Q: The target is a YtkA-like domain-containing protein from an unclassified Psychrobacillus, possibly just one domain of it: MGLLVFQPFRTEPPLPSITAGDTHISTTQGYYCWSGILSTACANPVRPLDSPTSVSPGEEINIEFRMKPFAESLKVEQGKNNVTQIPIHNHIFVAPKEKGLYLFNLTAFWNNGDGNYAFSIIVE

The starting binder is a nanobody, numbered sequentially along its chain: QVQLVESGGGLVQPRGSLRLSCAASGFGWIMKNASWYRQAPGKEREMVSTIPLASVYSNYSDSVKGRFTISRDNAKNTVYLHMNSLKPEDTAVYYCNAFFMNFLPWGQGTQVTVSS

Predicted structure:
């Protein structure tokens, strides 16, 4: 393993790896602002979400970043009929138990800036 | 659907002050990057200020630097523009937009008029 945490030339925040068991959950990068060594860049890309990923009711969803954000900054919003903030512990949150389509928005902060990521699941 | 509603505009004398508000309602997603723009009659809409979610990297156009301050209150899902030392050149309709999850809606605008 080389130097795992040092990425001085990044121009945008790291992408998450989001999984439910062995299932990869595809994410869409949204807004970000990032201050690299050479410059600061911000973007507000408006992109369609990928097709929903199927997960089981109450399944644990794991969020991993190669470059870890501030632990207390990692937040998950869940949308169906309304939007709620979902508890996250040790980079894990729990999928809803009620079946259906859910939208999620993940935000995180680093010393260099912040990022936002969207995904959807279908609980079945 | 998310709605952005600007308020706080009005008629003010030169060197006066105003505070504009832009409140989000609807789905309840938290604003990510939020910005103020303005459009004077016959002019193109121009950026005034932007604030990221982290609130540490606020940006300002050169024409307002040192006079305007952008801030946010995430508990109220609201962004503010504190305008000081107002000039007749600041007369415009002020609009906000903000990024939510994967879309970037605009408010309807609030008129600011600085008398000459």
């Amino acid at each position: 393993m080389g130097l795992l945490v040092f990425q001085p030339f990044r121009t945008e925040p790291p992408l998450p790896s989001i999984t439910a068991g062995d299932t990869h959950i595809s994410t869409t990068q949204g807004y970000y602002c990032w201050s690299g060594i050479l410059s600061t860049a911000c973007a507000n890309p408006v992109r369609p979400l990928d097709s929903p990923t199927s997960v089981s009711p109450g399944e644990e969803i794991n969020i991993e970043f190669r470059m870890k954000p501030f632990a207390e900054s990692l937040k998950v919003e869940q949308g169906k009929n309304n939007v709620t903030q979902i508890p996250i512990h040790n980079h894990i949150f729990v999928a809803p138990k009620e079946k259906g389509l859910y939208l999620f928005n993940l935000t995180a902060f680093w010393n260099n800036g912040d990022g936002n990521y969207a995904f959807s699941i279908i609980v079945e | 659907q998310v709605q952005l509603v600007e308020s706080g505009g009005g008629l003010v004398q030169p060197r006066g002050s105003l505070r504009l508000s832009c409140a989000a309602s609807g789905f309840g997603w938290i604003m990510k990057n939020a910005s103020w723009y303005r459009q004077a009659p016959g002019k193109e809409r121009e950026m005034v200020s932007t604030i990221p979610l982290a609130s540490v990297y606020s940006n300002y156009s050169d024409s307002v630097k040192g006079r305007f301050t952008i801030s946010r209150d995430n508990a109220k899902n609201t962004v503010y523009l504190h305008m000081n030392s107002l000039k007749p050149e600041d007369t415009a309709v002020y609009y906000c937009n903000a990024f939510f999850m994967n879309f970037l809606p605009w408010g309807q605008g609030t008129q600011v008029t600085v008398s000459s």

A: All structures and effects of sequence changes described here are inferred from computational predictions, not measured.

Q: What does the M101N substitution in the binder's CDR3 do?

A: Met101 rests against the target's Leu103 and Asn105. With asparagine there, predicted affinity falls sharply, and the mutant has no reliable bound pose. A short, polar amide probably cannot replace the long, nonpolar side chain that reaches Leu103. The starting design remains the template, the best design so far, on which each mutant is built and against which it is judged.

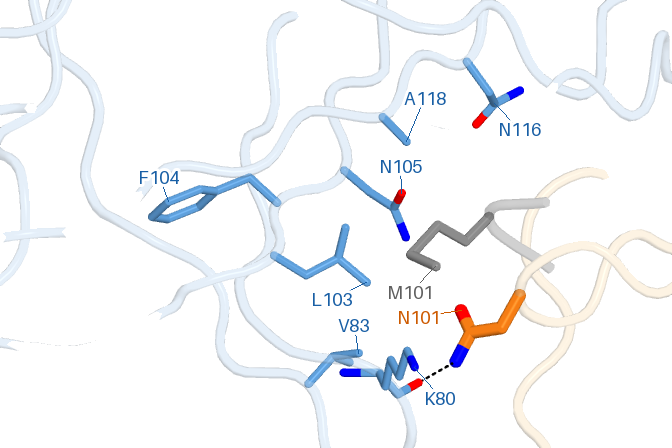
M101N near the target's Leu103, Asn105 and Asn116, with the old side chain in gray, the new one in orange and target residues in blue. The close-ups each come from a single predicted structure, whose polar contacts are dashed; the text goes by what most predictions agree on, which may be fewer bonds.

Q: How about P52L, in CDR2?

A: The binder's Pro52 only grazes Tyr31 and Asp114 of the target. The substitution brings a large predicted loss, and no dependable complex emerges. Such light contacts do not explain this; proline's rigid ring may be holding the loop in shape.

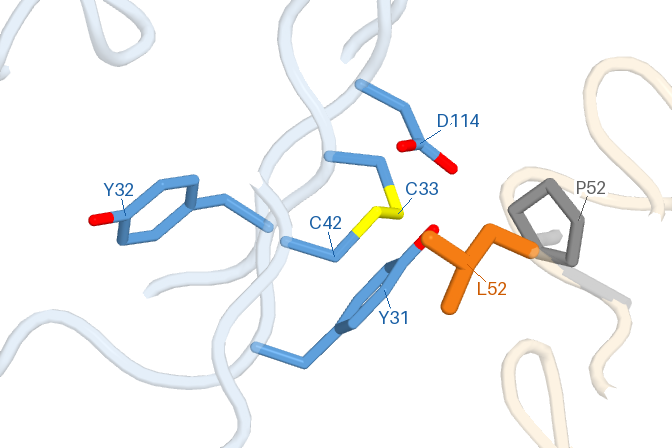
P52L overlaid on the template's pose, near the target's Tyr31, Cys33 and Asp114.

Q: What happens with N33T/L53R?

A: In the binder's CDR1, Asn33 lies against the target's Tyr31 and hydrogen-bonds to its Asn44. In CDR2, Leu53 makes a backbone hydrogen bond to that tyrosine and touches the target's Thr107 and Phe109. Together the substitutions are expected to hurt badly, leaving the binding pose uncertain. Threonine may not reach Asn44, or charged arginine may sit poorly by Phe109, but their effects cannot be separated.

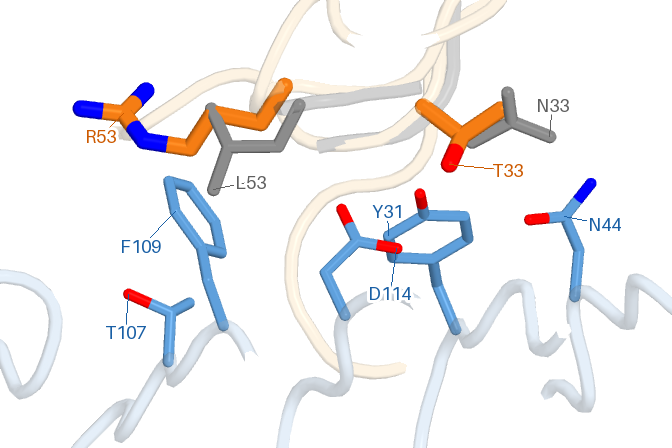
N33T/L53R overlaid on the template's pose, with the target's Tyr31, Asn44, Thr107 and Phe109.

Q: And P52I?

A: This replaces the same proline at the fringe of the target's Tyr31 and Asp114. Predicted affinity decreases steeply, again without a trustworthy pose. Leucine and isoleucine are both bulkier than proline and lack its backbone constraint, so either crowding or a change in loop shape could account for both results.

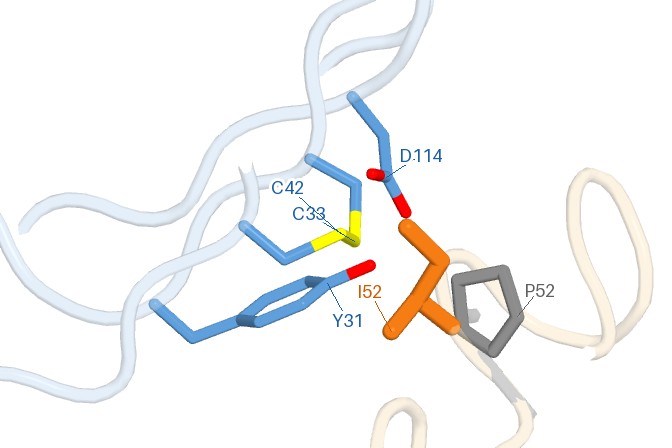
P52I overlaid on the template's pose, beside the target's Tyr31, Cys42 and Asp114.

Q: What does F99Y do in CDR3?

A: The binder's Phe99 nestles against the target's Gly30, Tyr31, Asn44 and Pro45. Predicted affinity rises, and this mutant becomes the template. Tyrosine keeps those contacts and adds a hydrogen bond to the backbone of Pro45. The likely advantage is that its hydroxyl finds a polar partner while the ring goes on filling the same space.

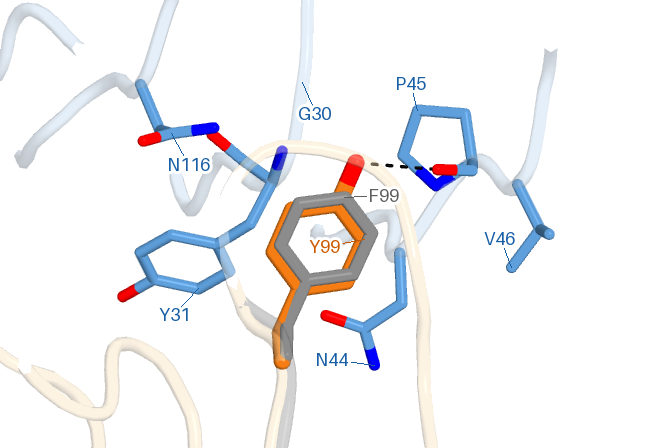
F99Y among the target's Gly30, Tyr31, Asn44 and Pro45.

Q: What about Y99R at that position?

A: It removes the ring that covers the target's Gly30, Tyr31, Asn44 and Pro45, along with the hydroxyl. The result is a large predicted loss, with no settled pose. Arginine can donate hydrogen bonds, but its flexible, charged side chain is presumably a poor substitute for an aromatic ring here.

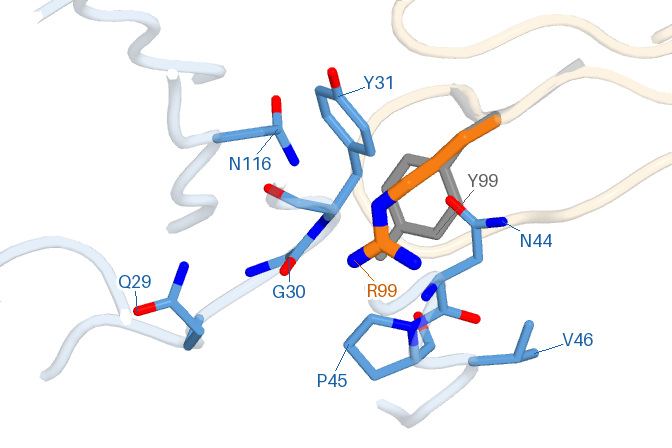
Y99R overlaid on the template's pose, by the target's Gly30, Tyr31, Asn44 and Pro45.

Q: How does L53Y fare?

A: In the current template, the binder's Leu53 leans on the target's Thr107. Predicted affinity falls a long way, and the mutant cannot be placed on the target with confidence. The longer, rigid tyrosine may simply not fit where leucine does.

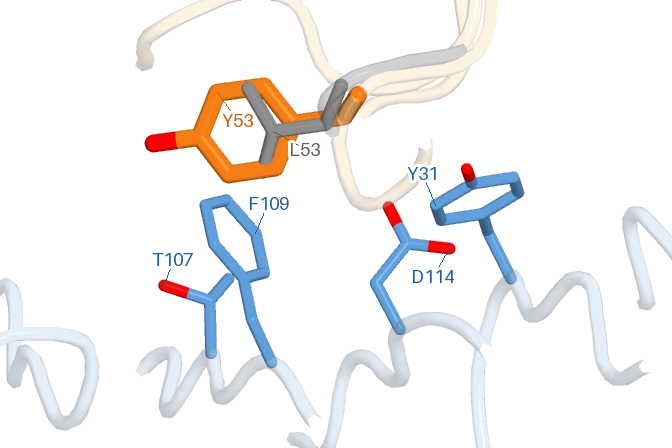
L53Y overlaid on the template's pose, near the target's Tyr31, Thr107, Phe109 and Asp114.

Q: What is the effect of I30S, in CDR1?

A: The binder's Ile30 presses against the target's Glu77 and hydrogen-bonds to it through the backbone. Serine is expected to help, and joins Tyr99 in the template. The backbone bond stays, and the side chain now hydrogen-bonds to Glu77 too. Elsewhere, the binder's Trp29 gains contact with the target's Gln78, and Leu53 with the target's Tyr31. A hydroxyl probably makes a better neighbor for a carboxylate than a hydrocarbon does.

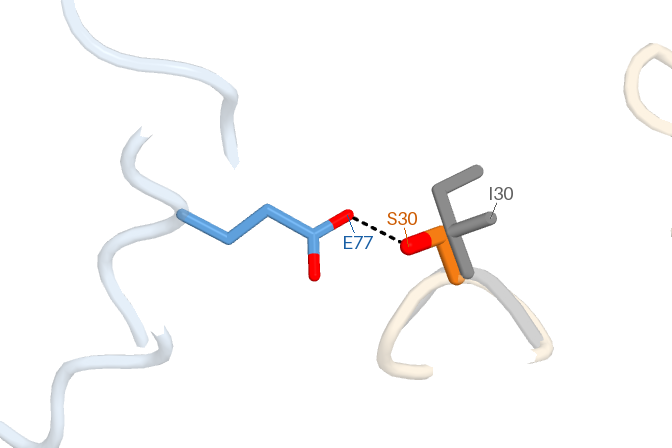
I30S next to the target's Glu77.

Q: And Y57L, in CDR2?

A: The binder's Tyr57 has no consistent contact with the target. Predicted affinity is essentially unchanged, so the template keeps tyrosine. Leucine makes no lasting contact either, although the binder's Leu53 slips off the target's Thr107. Position 57 appears to lie outside the working interface.

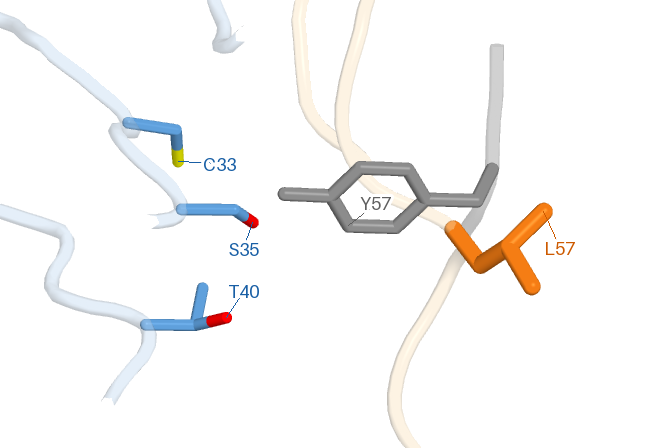
Y57L with the target's Cys33, Ser35 and Thr40.

Q: What comes of F27Y, in CDR1?

A: The binder's Phe27 has no persistent partner on the target. The substitution is predicted to be about neutral and is not kept. Tyrosine does touch the target's Asn82, but this contact at the rim seems to add little.

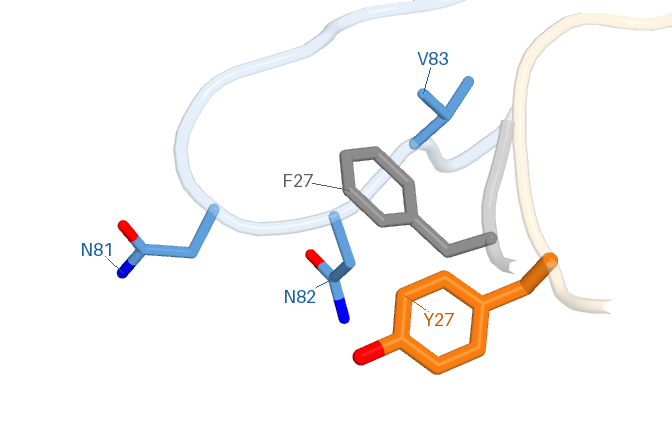
F27Y near the target's Asn81, Asn82 and Val83.

Q: What about W29F, in the same loop?

A: The binder's Trp29 spreads across the target's strands, touching Glu77, Gln78, Gly79, Val83, Leu103, Phe104 and Asn105. Predicted affinity decreases with phenylalanine. The smaller ring keeps most of these partners but misses Val83, and the binder's Lys32 loses a contact it has in the template with the target's Asn116. Tryptophan's broader indole probably covers this patch more completely.

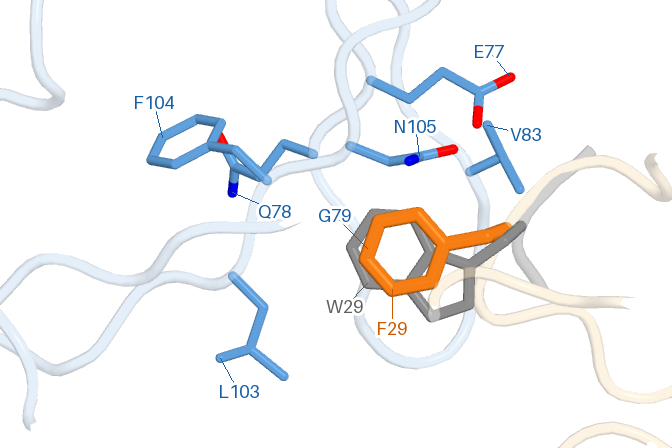
W29F amid the target's Glu77, Gln78, Gly79, Val83, Leu103, Phe104 and Asn105.

Q: How does N33F turn out?

A: The binder's Asn33 touches the target's Tyr31 and hydrogen-bonds to Asn44. This mutant shows a predicted loss. Phenylalanine still meets Tyr31 but has no polar group to offer Asn44. The missing bond, the added bulk or both may be responsible.

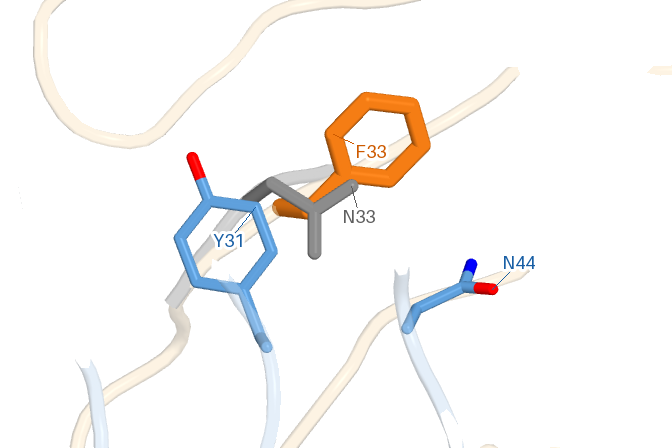
N33F beside the target's Tyr31 and Asn44.

Q: What does N102Y do in CDR3?

A: The binder's Asn102 sits against a target loop, hydrogen-bonding to the backbone of Arg47 and touching Leu49. Tyrosine is expected to hurt considerably. It keeps the Leu49 contact but gives up the bond, and the binder's Leu53 loses its packing against the target's Tyr31. The short amide seems to meet that backbone at a distance that a long aromatic side chain cannot match.

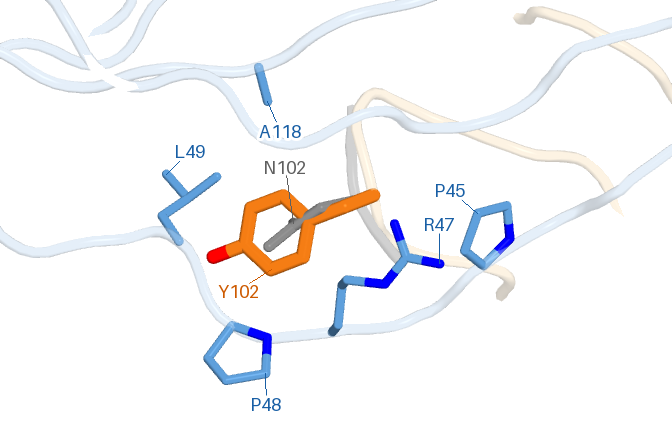
N102Y by the target's Pro45, Arg47, Pro48 and Leu49.

Q: And K32I, in CDR1?

A: The binder's Lys32 forms a salt bridge with the target's Glu77, hydrogen-bonds to Asn105 and lies along Tyr31, Thr107 and Asn116. Predicted affinity falls drastically, and no credible pose remains. Isoleucine has neither the charge nor the reach of lysine, so it probably leaves Glu77 and Asn105 without an important polar partner.

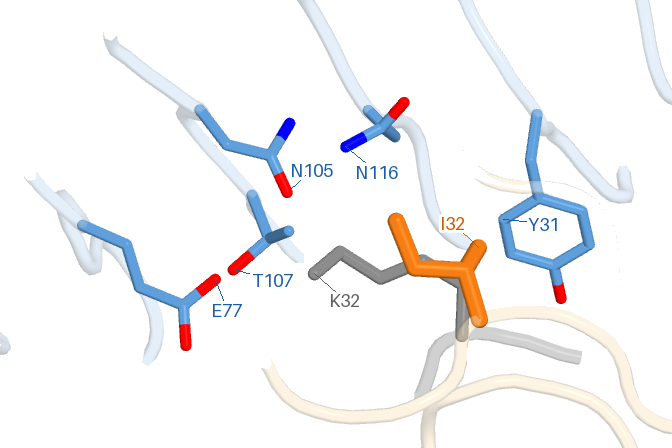
K32I overlaid on the template's pose, with the target's Tyr31, Glu77, Asn105, Thr107 and Asn116.

Q: What happens when W29F and Y99R are combined?

A: The binder's Trp29 covers the patch around the target's Val83 and Leu103, while Tyr99 fits against the target's Tyr31 and Pro45. Replacing both gives a large predicted loss and no well-defined complex. Each is unfavorable alone, and Y99R by itself already unsettles the pose in an earlier template, so it could account for this result.

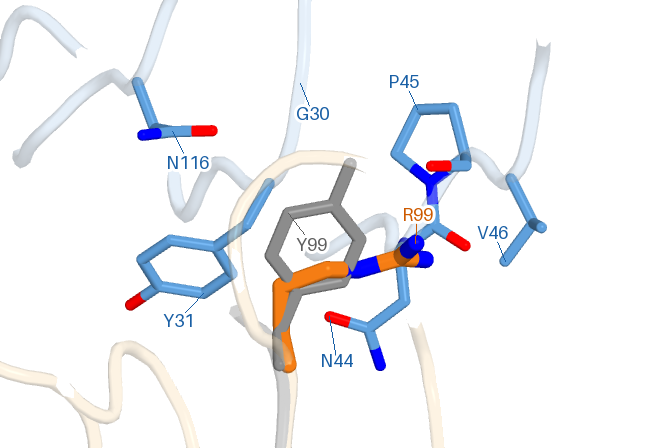
The Y99R substitution of W29F/Y99R overlaid on the template's pose, near the target's Gly30, Tyr31, Asn44 and Pro45.

Q: How about Y99V?

A: The binder's Tyr99 contacts the target's Gly30, Tyr31, Asn44 and Pro45, and bonds to the Pro45 backbone. Predicted affinity decreases greatly. Valine reaches only Tyr31, and the disturbance spreads: the binder's Lys32 loses the target's Tyr31 and Asn116, and Asn33 loses its bond to Asn44. Taken with phenylalanine and arginine, this suggests that the site needs an aromatic ring, which may also steady the CDR1 contacts.

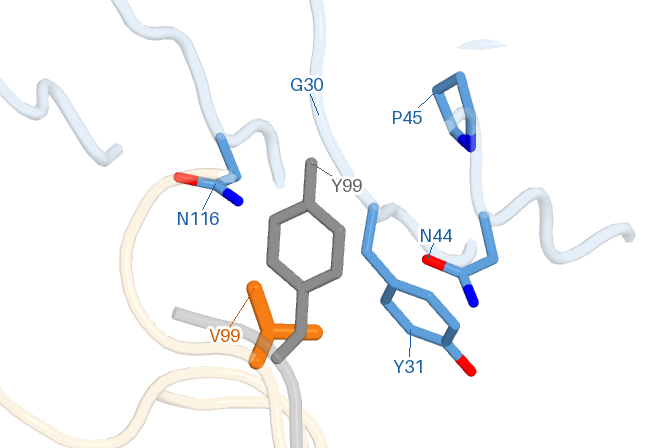
Y99V with the target's Gly30, Tyr31, Asn44, Pro45 and Asn116.

Q: What is the effect of N33K?

A: The binder's Asn33 has the target's Tyr31 and Asn44 as partners. With lysine, predicted affinity falls. It retains both the Tyr31 contact and the Asn44 hydrogen bond, but the binder's Trp29, Lys32 and Leu53 lose packing with the target's Gln78, Asn116 and Tyr31, respectively. As with phenylalanine, a larger side chain may be hard to accommodate, and keeping the bond is evidently not enough.

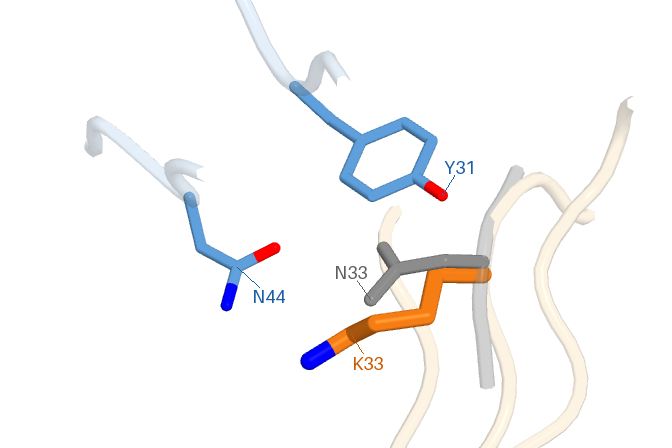
N33K near the target's Tyr31 and Asn44.

Q: What about G28S/N33S?

A: Both lie in the binder's CDR1, where Gly28 just brushes the target's Val83, and Asn33 meets Tyr31 and bonds to Asn44. The pair yields a predicted gain and becomes the template. Ser28 still only skims Val83, while Ser33 keeps both the Tyr31 contact and the Asn44 bond. The binder's Phe27 gains a backbone-to-backbone hydrogen bond with Val83, though Lys32 and Leu53 let go of the target's Thr107. Ser28 might stiffen the loop, or the smaller Ser33 might let it settle, but neither is tested alone, so neither can take the credit.

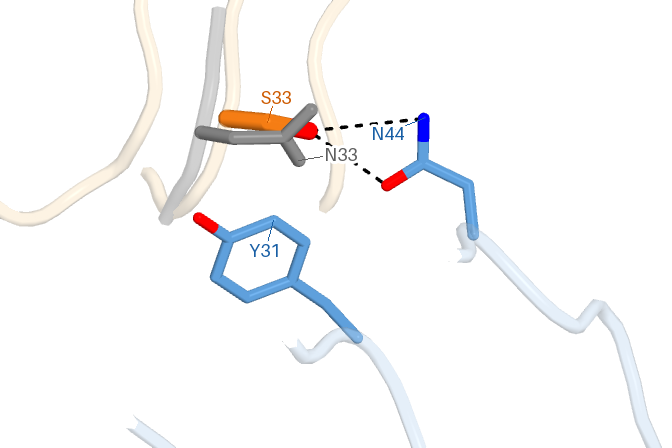
The N33S substitution of G28S/N33S beside the target's Tyr31 and Asn44.

Q: Which design is best overall?

A: That mutant, which carries G28S/I30S/N33S/F99Y relative to the start. Its predicted affinity is far higher than the starting design's, and its interface is modelled with confidence. Its sequence is: QVQLVESGGGLVQPRGSLRLSCAASGFSWSMKSASWYRQAPGKEREMVSTIPLASVYSNYSDSVKGRFTISRDNAKNTVYLHMNSLKPEDTAVYYCNAYFMNFLPWGQGTQVTVSS

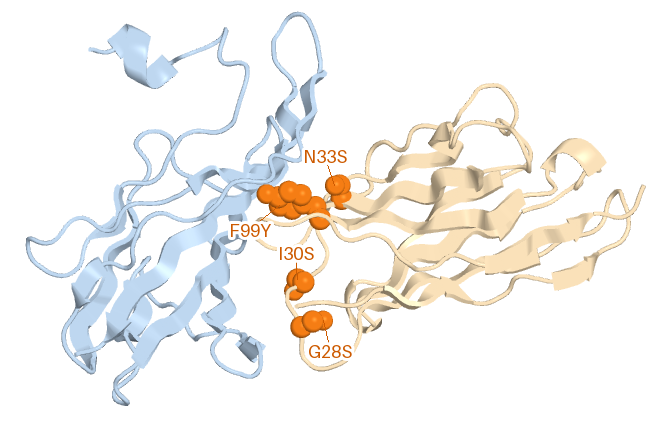
The whole final complex, with the target in pale blue, the binder in pale orange and side chains that differ from the start as orange spheres.

Q: What does this target want from a binder?

A: The predictions favor aromatic anchors supported by well-placed polar groups. At binder position 29, they favor tryptophan, broad enough to cover the target's strands from Val83 to Leu103. At 99 they favor tyrosine, with its ring against the target's Gly30, Tyr31, Asn44 and Pro45 and its hydroxyl available to the backbone.

The target's Glu77 is best served by lysine at binder position 32 for a salt bridge and serine at 30 for hydrogen bonding. Position 33 appears to suit a small polar residue facing the target's Asn44, with serine favored in combination with Ser28. In CDR3, the predictions favor nonpolar Met101 against the target's Leu103, and the short amide of Asn102 against the Arg47 backbone. In CDR2 they favor keeping Pro52 and Leu53, while the substitutions tried at 27 and 57 matter little.

They argue against shrinking either aromatic anchor, putting arginine at 99, removing the lysine at 32, swapping Met101 for a short polar residue, or adding bulk at 33, 52, 53 or 102.